# A nanobody against Mrp17

The target was the 37S ribosomal protein Mrp17 from Taphrinales.

Target sequence: MVLYELICLTRAQLTDTTVREIAKTAGATVINNGGVVRSIEDWGHRVLPKPIKKYQSKHDEARYFLMRFDTNPRVQKDLSLTIKLDPRVLRHSVVKLGERLDQIQLHKQPGS

Starting nanobody, numbered sequentially along the chain: EVQLVESGGGLVQAGGSLRLSCVASGITISNNIMAWYRQPPGNERDWVATIFGGKTQYADSVKGRFTVSRDNAKNTLYLQMNSLEPEDTATYYCWDYDNWIWGQGTLVTVSS

Here is the predicted structure of the unmutated complex.
């Protein structure tokens, strides 16, 4: 089990329901493959420091959410690919925070 | 109106048991990722347990003592807390990951 952090930037004009559906797919993928979702944070709409050009459109703003989760590297790669291919997602990043379960459990703070 | 309402908190002696309830209204929780968090006095909110479908997950600090469950007919999430310790003292929150909503919390105090 490895602790990861996903930061996901979606199209700004999506409804809250649509953004939550994207987040649901991510969380369900982790749990259904034996992982743990630790938290999700809604960072809301943010003006981008540099516009993102994607799908023939220039995006000056995005909706951000962050999910912290534990899984194996194979599942993380599969999740990242799923998110990358979603046309509603402008950008995502996954950062590895730890490798050992005892390191992941030490001094952890709630993410929500 | 969509809301989650926790109940069942109170004062209990160490070694005792409590069952927390979280009744959902305005939404159906049967297919949602549902979780319990707790916030000890003066501390950040900590993840406690998650339920999704037939899968349950627990923080190491409560594993073997707490059981999360769901009654779909009553649209209610439960947390059975056994062998309570003073460090379990916290406000306990119900969380619906799918809808990104929290309950108001219910206070659990475990006396030594």
């Amino acid at each position: 089990m490895v602790l990861y952090e996903l930061i996901c930037l979606t199209r700004a004009q999506l409804t809250d329901t649509t953004v939550r559906e994207i987040a649901k797919t991510a969380g369900a993928t982790v749990i259904n493959n034996g992982g743990v979702v630790r938290s999700i944070e809604d960072w809301g709409h943010r003006v981008l420091p540099k516009p993102i050009k994607k799908y023939q459109s220039k995006h000056d703003e995005a909706r951000y959410f962050l999910m912290r989760f534990d899984t194996n590297p194979r599942v993380q790669k599969d999740l990242s690919l799923t998110i990358k291919l979603d046309p509603r997602v402008l950008r995502h990043s996954v950062v590895k925070l730890g490798e050992r379960l005892d390191q992941i459990q030490l001094h952890k703070q709630p993410g929500s | 109106e969509v809301q989650l309402v926790e109940s069942g908190g109170g004062l209990v002696q160490a070694g005792g048991s409590l069952r927390l309830s979280c009744v959902a209204s305005g939404i159906t929780i049967s297919n949602n990722i549902m979780a319990w968090y707790r916030q000890p006095p003066g501390n950040e909110r900590d993840w406690v347990a998650t339920i999704f479908g037939g899968k349950t997950q627990y923080a190491d600090s409560v594993k073997g003592r707490f059981t999360v469950s769901r009654d779909n007919a009553k649209n209610t999430l439960y947390l059975q807390m056994n062998s309570l310790e003073p460090e379990d003292t916290a406000t306990y929150y119900c969380w619906d990951y799918d809808n990104w909503i929290w309950g108001q919390g219910t206070l659990v105090t475990v006396s030594s």

All structures and changes in binding were computed, and none was measured.

## CDR3 and CDR1 along the target's helix

The first mutant carried D to E at position 98, in CDR3. Of the two, the starting design and this mutant, the starting design was predicted to be by far the better binder. D98 had lain against target K24 and formed a salt bridge with it, whereas the mutant could not be placed reliably on the target. Glutamate keeps the charge but adds a methylene, which suggested that the reach of the acid mattered here.

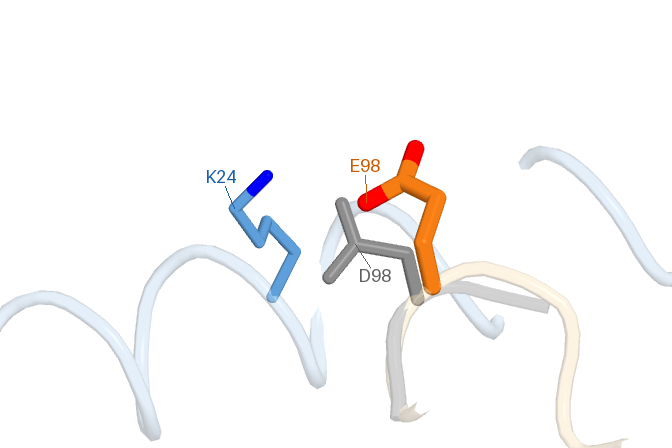
D to E at position 98 near target K24, overlaid on the earlier pose, with the old side chain gray, the new one orange and the target blue. Only one of the repeated predictions is pictured each time, with dashes for its possible hydrogen bonds; the text counts only contacts that most of the models share.

The next mutant combined T to L at position 56, in CDR2, with Y to L at position 97, in CDR3. Predicted target engagement improved relative to the starting design. Neither residue at position 56 held a steady contact. Y97 had hydrogen-bonded to the backbone of target A23 and rested against A23, G27, V37, I40 and M67. The smaller L97 met target K24, V37 and I40, and binder K55 gained packing against target N32. Leucine may have fitted more easily between helix and strand, although neither swap was tried alone. Both were carried forward.

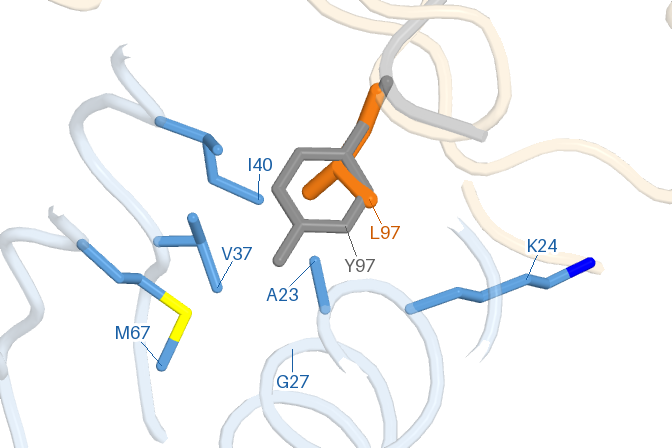
Y to L at position 97, with target A23, K24, G27, V37, I40 and M67.

Upon a swap of I to V at position 33, in CDR1, the complex was predicted to form far less readily than with the best design so far. I33 had sat against A28 and I31 on the target's helix, and the valine mutant had no dependable pose. Valine is just one carbon smaller, so this nonpolar patch seemed to need the full length of isoleucine.

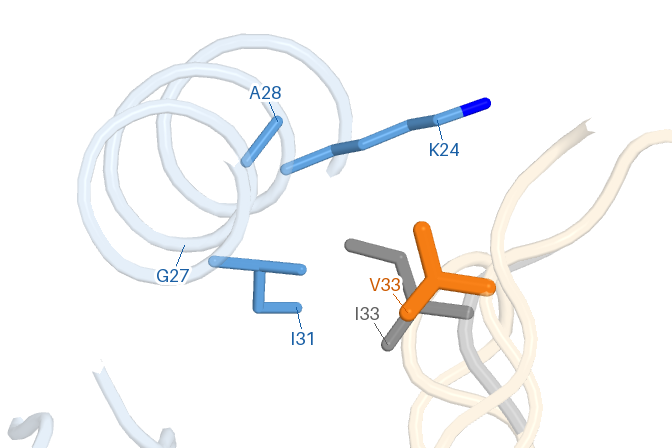
I to V at position 33, with target K24, G27, A28 and I31.

I to N at position 33 was then paired with N to L at position 99, in CDR3. Between this mutant and the best design so far, the mutant was the weaker predicted binder. The polar N33 gave up target A28 and I31 and only grazed K24, while position 99 brushed target R20 as before. The nanobody shifted, bringing its Y37 onto target S39 and its W47 onto target R38. Binder N31 lost its backbone hydrogen bond to target K24, and binder K55 and W95 lost packing against target N32 and S39, respectively. Removing the isoleucine was a plausible cause, but the swaps were not separated.

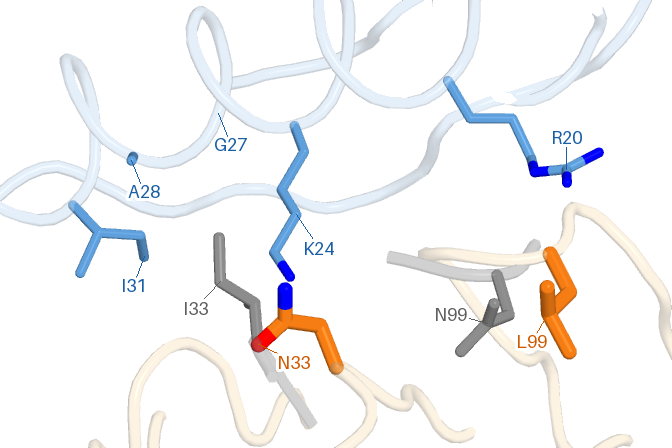
I to N at position 33 and N to L at position 99, with target R20, K24, G27, A28 and I31.

## CDR3 around target R20 and K24

With N to R at position 99, computed engagement was comparable to that of the best design so far. N99 had hardly reached target R20, and R99 put a second positive charge near it. Any repulsion was apparently tolerated, perhaps because both side chains could move. The swap was not kept.

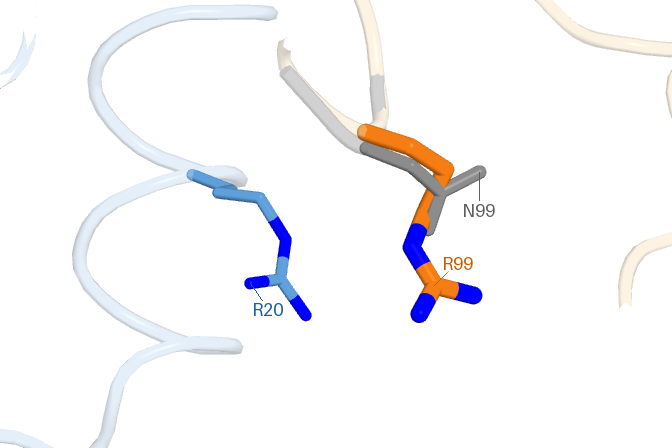
N to R at position 99, with target R20.

When K to V at position 55, in CDR2, came together with D to Q at position 98, the complex was expected to form much less readily. K55 had lain along target I31 and N32 and hydrogen-bonded to the N32 backbone, but the short V55 only skimmed I31. Q98 stayed against target K24, with a hydrogen bond replacing the salt bridge. Binder W95 also came away from target S39. Each swap removed an interaction, so the loss could not be assigned to either alone.

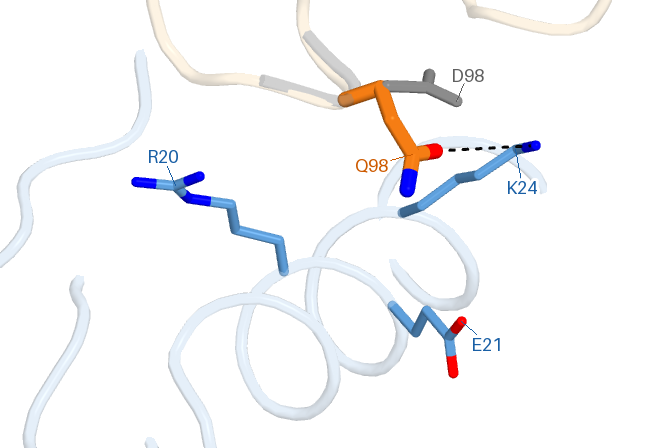
D to Q at position 98, with target R20, E21 and K24.

The following mutant had N to K at position 99. Of the two, the best design so far was the better predicted binder. Like asparagine, K99 made only glancing contact with target R20, and elsewhere binder K55 stopped packing against target N32. Charge alone was a poor explanation, since arginine had been tolerated, and the local contacts did not account for the decline.

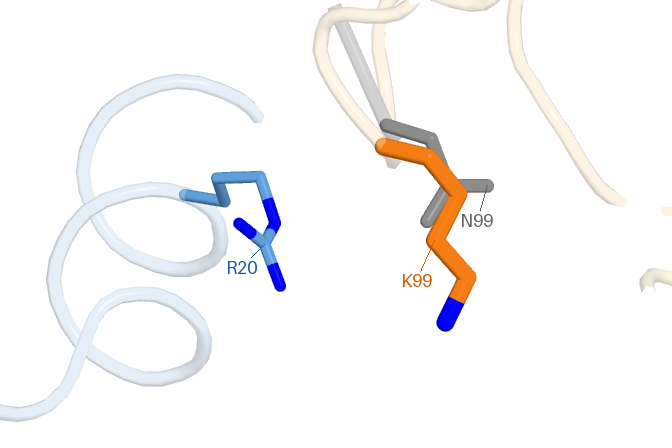
N to K at position 99, with target R20.

The modelled effect of W to R at position 100, in CDR3, was a large reduction in engagement. W100 had covered target V19, R20 and A23 on the helix and I40, D42 and F65 on the strands. With arginine, no reliable binding arrangement emerged. A flexible, charged chain probably could not replace the broad indole ring on this partly nonpolar surface.

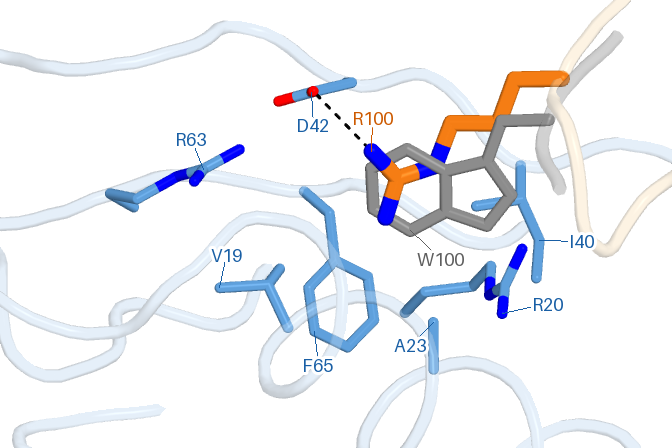
W to R at position 100, with target V19, R20, A23, I40, D42, R63 and F65.

Upon swapping D to E at position 98 and N to D at position 99, the complex was predicted to form far less readily. The salt bridge to target K24 and the light touch on R20 gave way to an uncertain pose. An acid near R20 might seem complementary, but it did not rescue E98, which had already fared poorly alone in the starting design.

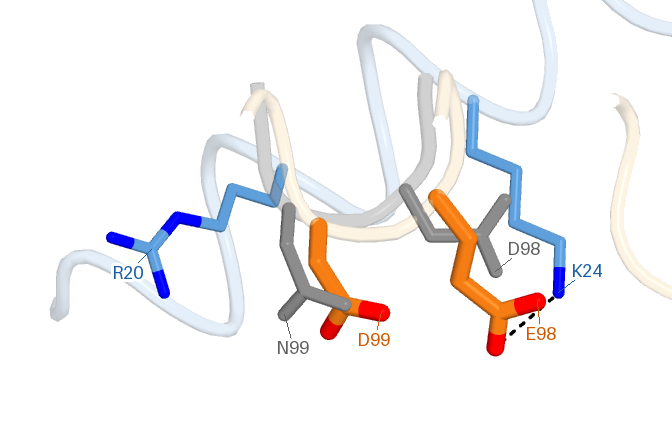
D to E at position 98 and N to D at position 99, with target R20 and K24.

Next came D to A at position 98. Set beside the best design so far, this mutant was much the weaker predicted binder. A98 still touched target K24 but could form no salt bridge, and binder L97 lost contact with target V37. Taken with the glutamate and glutamine mutants, this suggested that the site favored both a negative charge and a short side chain.

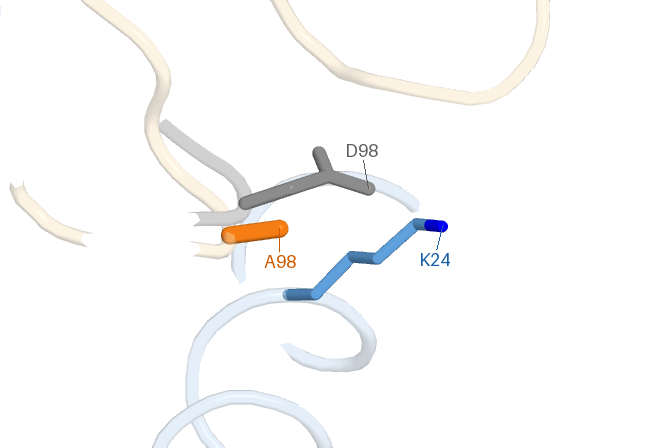
D to A at position 98, with target K24.

## The CDR1 backbone and the CDR3 tryptophans

N to D at position 31, in CDR1, left predicted engagement about level with the best design so far. Both residues hydrogen-bonded to target K24 through their backbone, which likely explained why the side chain made little difference. N31 was retained.

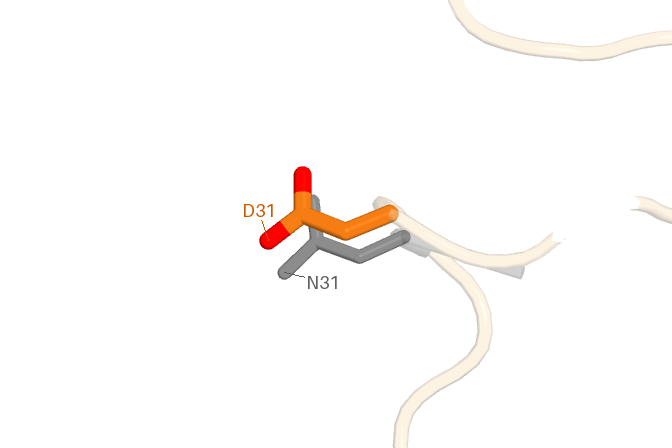
N to D at position 31, with no target residue near enough to be drawn.

After a swap of W to N at position 100, the complex was computed to form much less readily. Tryptophan had spanned the target's helix and strands, and the asparagine mutant had no well-defined placement. A small polar amide presumably left target V19, A23, I40 and F65 without their nonpolar partner.

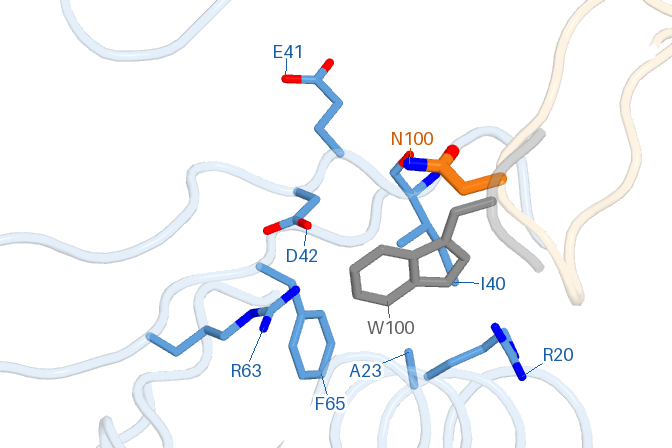
W to N at position 100, with target R20, A23, I40, E41, D42, R63 and F65.

Another CDR3 mutant carried W to M at position 95. Of this mutant and the best design so far, the better predicted binder was the mutant. W95 had pressed against target S39 and I40, whereas M95 only grazed I40. Elsewhere, binder T50 gained a hydrogen bond to the backbone of target V37, binder W47 reached target R38, and binder I33 moved from target A28 to G27. Packing was lost between binder K55 and target N32, and between binder L97 and target K24. The slimmer, flexible methionine may have let its neighbors settle against the target's strand. M95 was carried forward with L56 and L97.

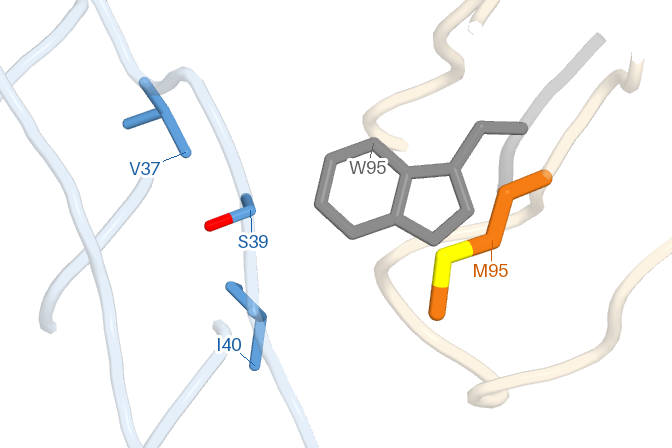
W to M at position 95, with target V37, S39 and I40.

W to N at position 100 was tried again, now alongside M95. Modelled engagement fell sharply relative to the best design so far. The ring's contacts across helix and strands again gave way to an unreliable pose, so the dependence on W100 appeared to hold with either residue at position 95.

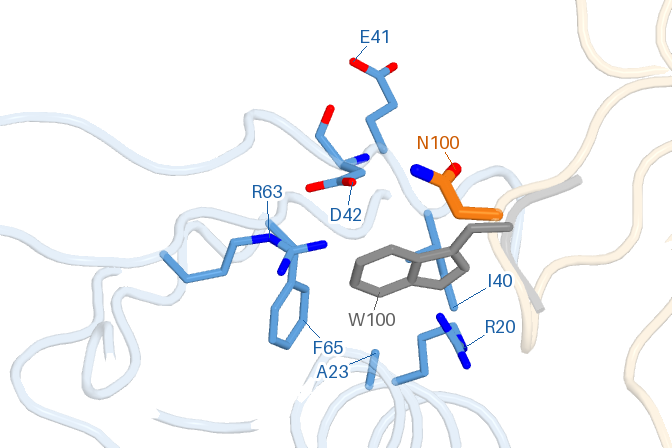
W to N at position 100, overlaid on the earlier pose, with target R20, A23, I40, E41, D42, R63 and F65.

## CDR2 and CDR3 across helix and strand

Upon a swap of F to I at position 52, in CDR2, the complex was predicted to form far less readily. F52 had lain across target K24, A28 and I31, on successive turns of the helix, and the mutant could not be positioned with confidence. Isoleucine is also hydrophobic, so the ring's flat shape and reach probably mattered.

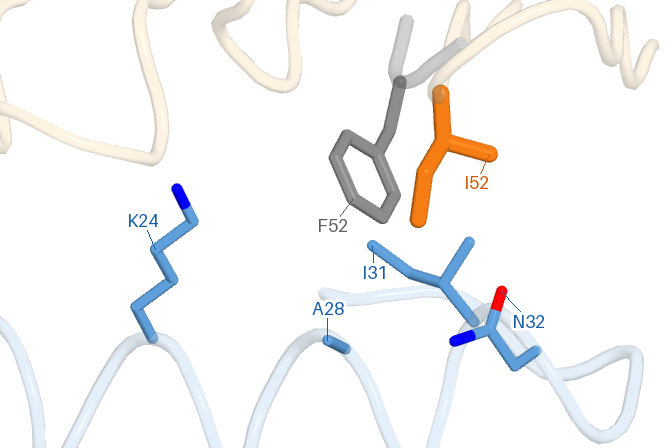
F to I at position 52, with target K24, A28, I31 and N32.

F to D at position 52 followed. Of the two, the best design so far was the better predicted binder by a wide margin, and the mutant had no trustworthy pose. Aspartate could in principle pair with target K24, but it offered little to the nonpolar A28 and I31 that the ring had covered.

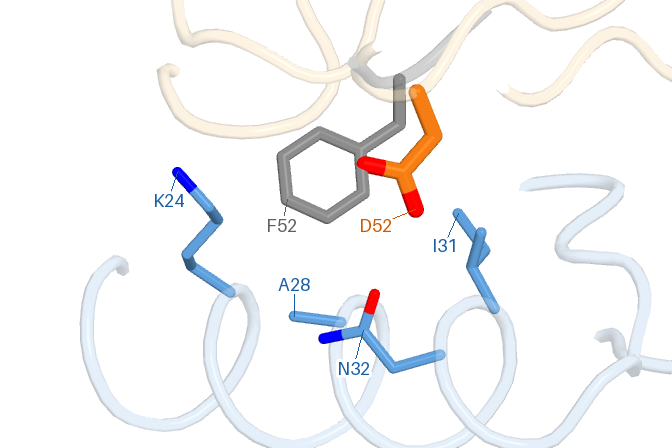
F to D at position 52, overlaid on the earlier pose, with target K24, A28, I31 and N32.

L to V at position 97 greatly reduced computed engagement. In the best design so far, L97 rested on target I40, while the valine mutant's placement was uncertain. Valine is shorter and branches nearer the backbone, and it may have fallen short of the strand.

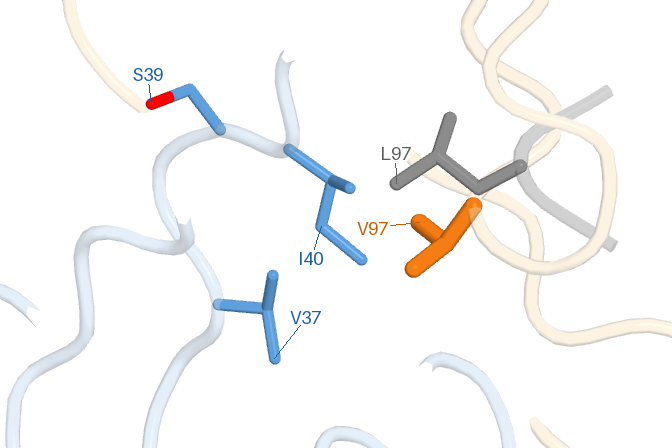
L to V at position 97, with target V37, S39 and I40.

With Q to N at position 57, in CDR2, the complex was predicted to form more readily than with the best design so far. Q57 had hydrogen-bonded to the backbone of target G35 and leaned on V36, and N57 kept only the V36 contact. The shorter amide may have fitted more comfortably, but the contacts did not explain the gain. The swap was kept.

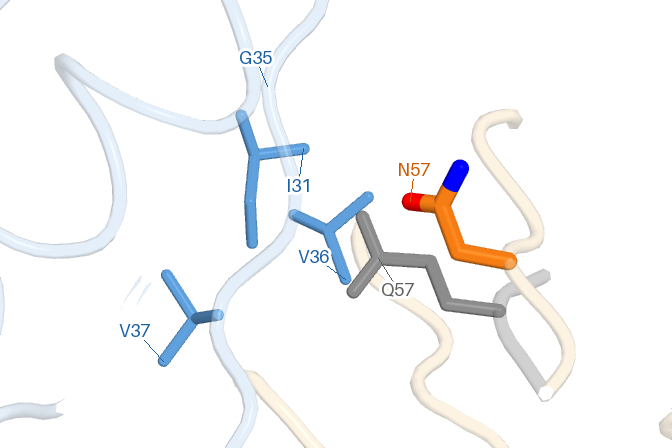
Q to N at position 57, with target I31, G35, V36 and V37.

## The whole interface

The best design overall combined T to L at position 56, Q to N at position 57, W to M at position 95 and Y to L at position 97. It was predicted to bind far better than the starting nanobody, and its interface was modelled with confidence.

Final sequence: EVQLVESGGGLVQAGGSLRLSCVASGITISNNIMAWYRQPPGNERDWVATIFGGKLNYADSVKGRFTVSRDNAKNTLYLQMNSLEPEDTATYYCMDLDNWIWGQGTLVTVSS

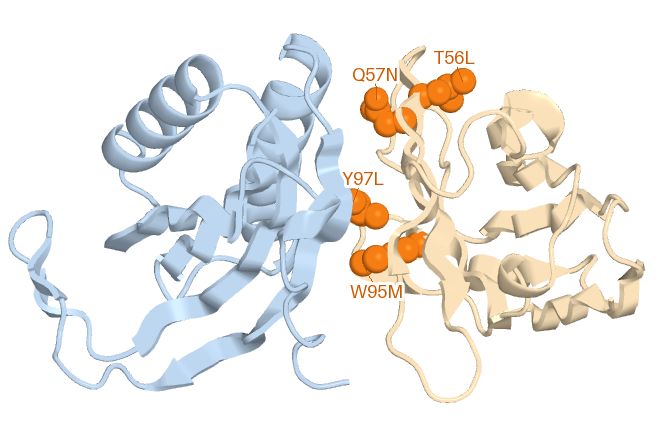
The final complex, with the target pale blue, the binder pale orange and the side chains that differ from the start as orange spheres.

The predictions favored a binder that covered the target's helix and neighboring strands with closely fitted nonpolar side chains. These were tryptophan at position 100 across both, phenylalanine at 52 and isoleucine at 33 around target I31, and leucine at 97 against target I40. They also favored a short acid, aspartate, at 98 to pair with target K24. Binder Y37, W47 and T50 lined the target's strand from V36 to R38, though they were never varied.

Smaller side chains were preferred at positions 95 and 57, as methionine and asparagine, while no swap tried at 31 or 99 brought a predicted gain. The changes to avoid, by these predictions, were replacing the rings at 52 or 100, trimming 33 or 97 to valine, and lengthening or neutralizing the acid at 98.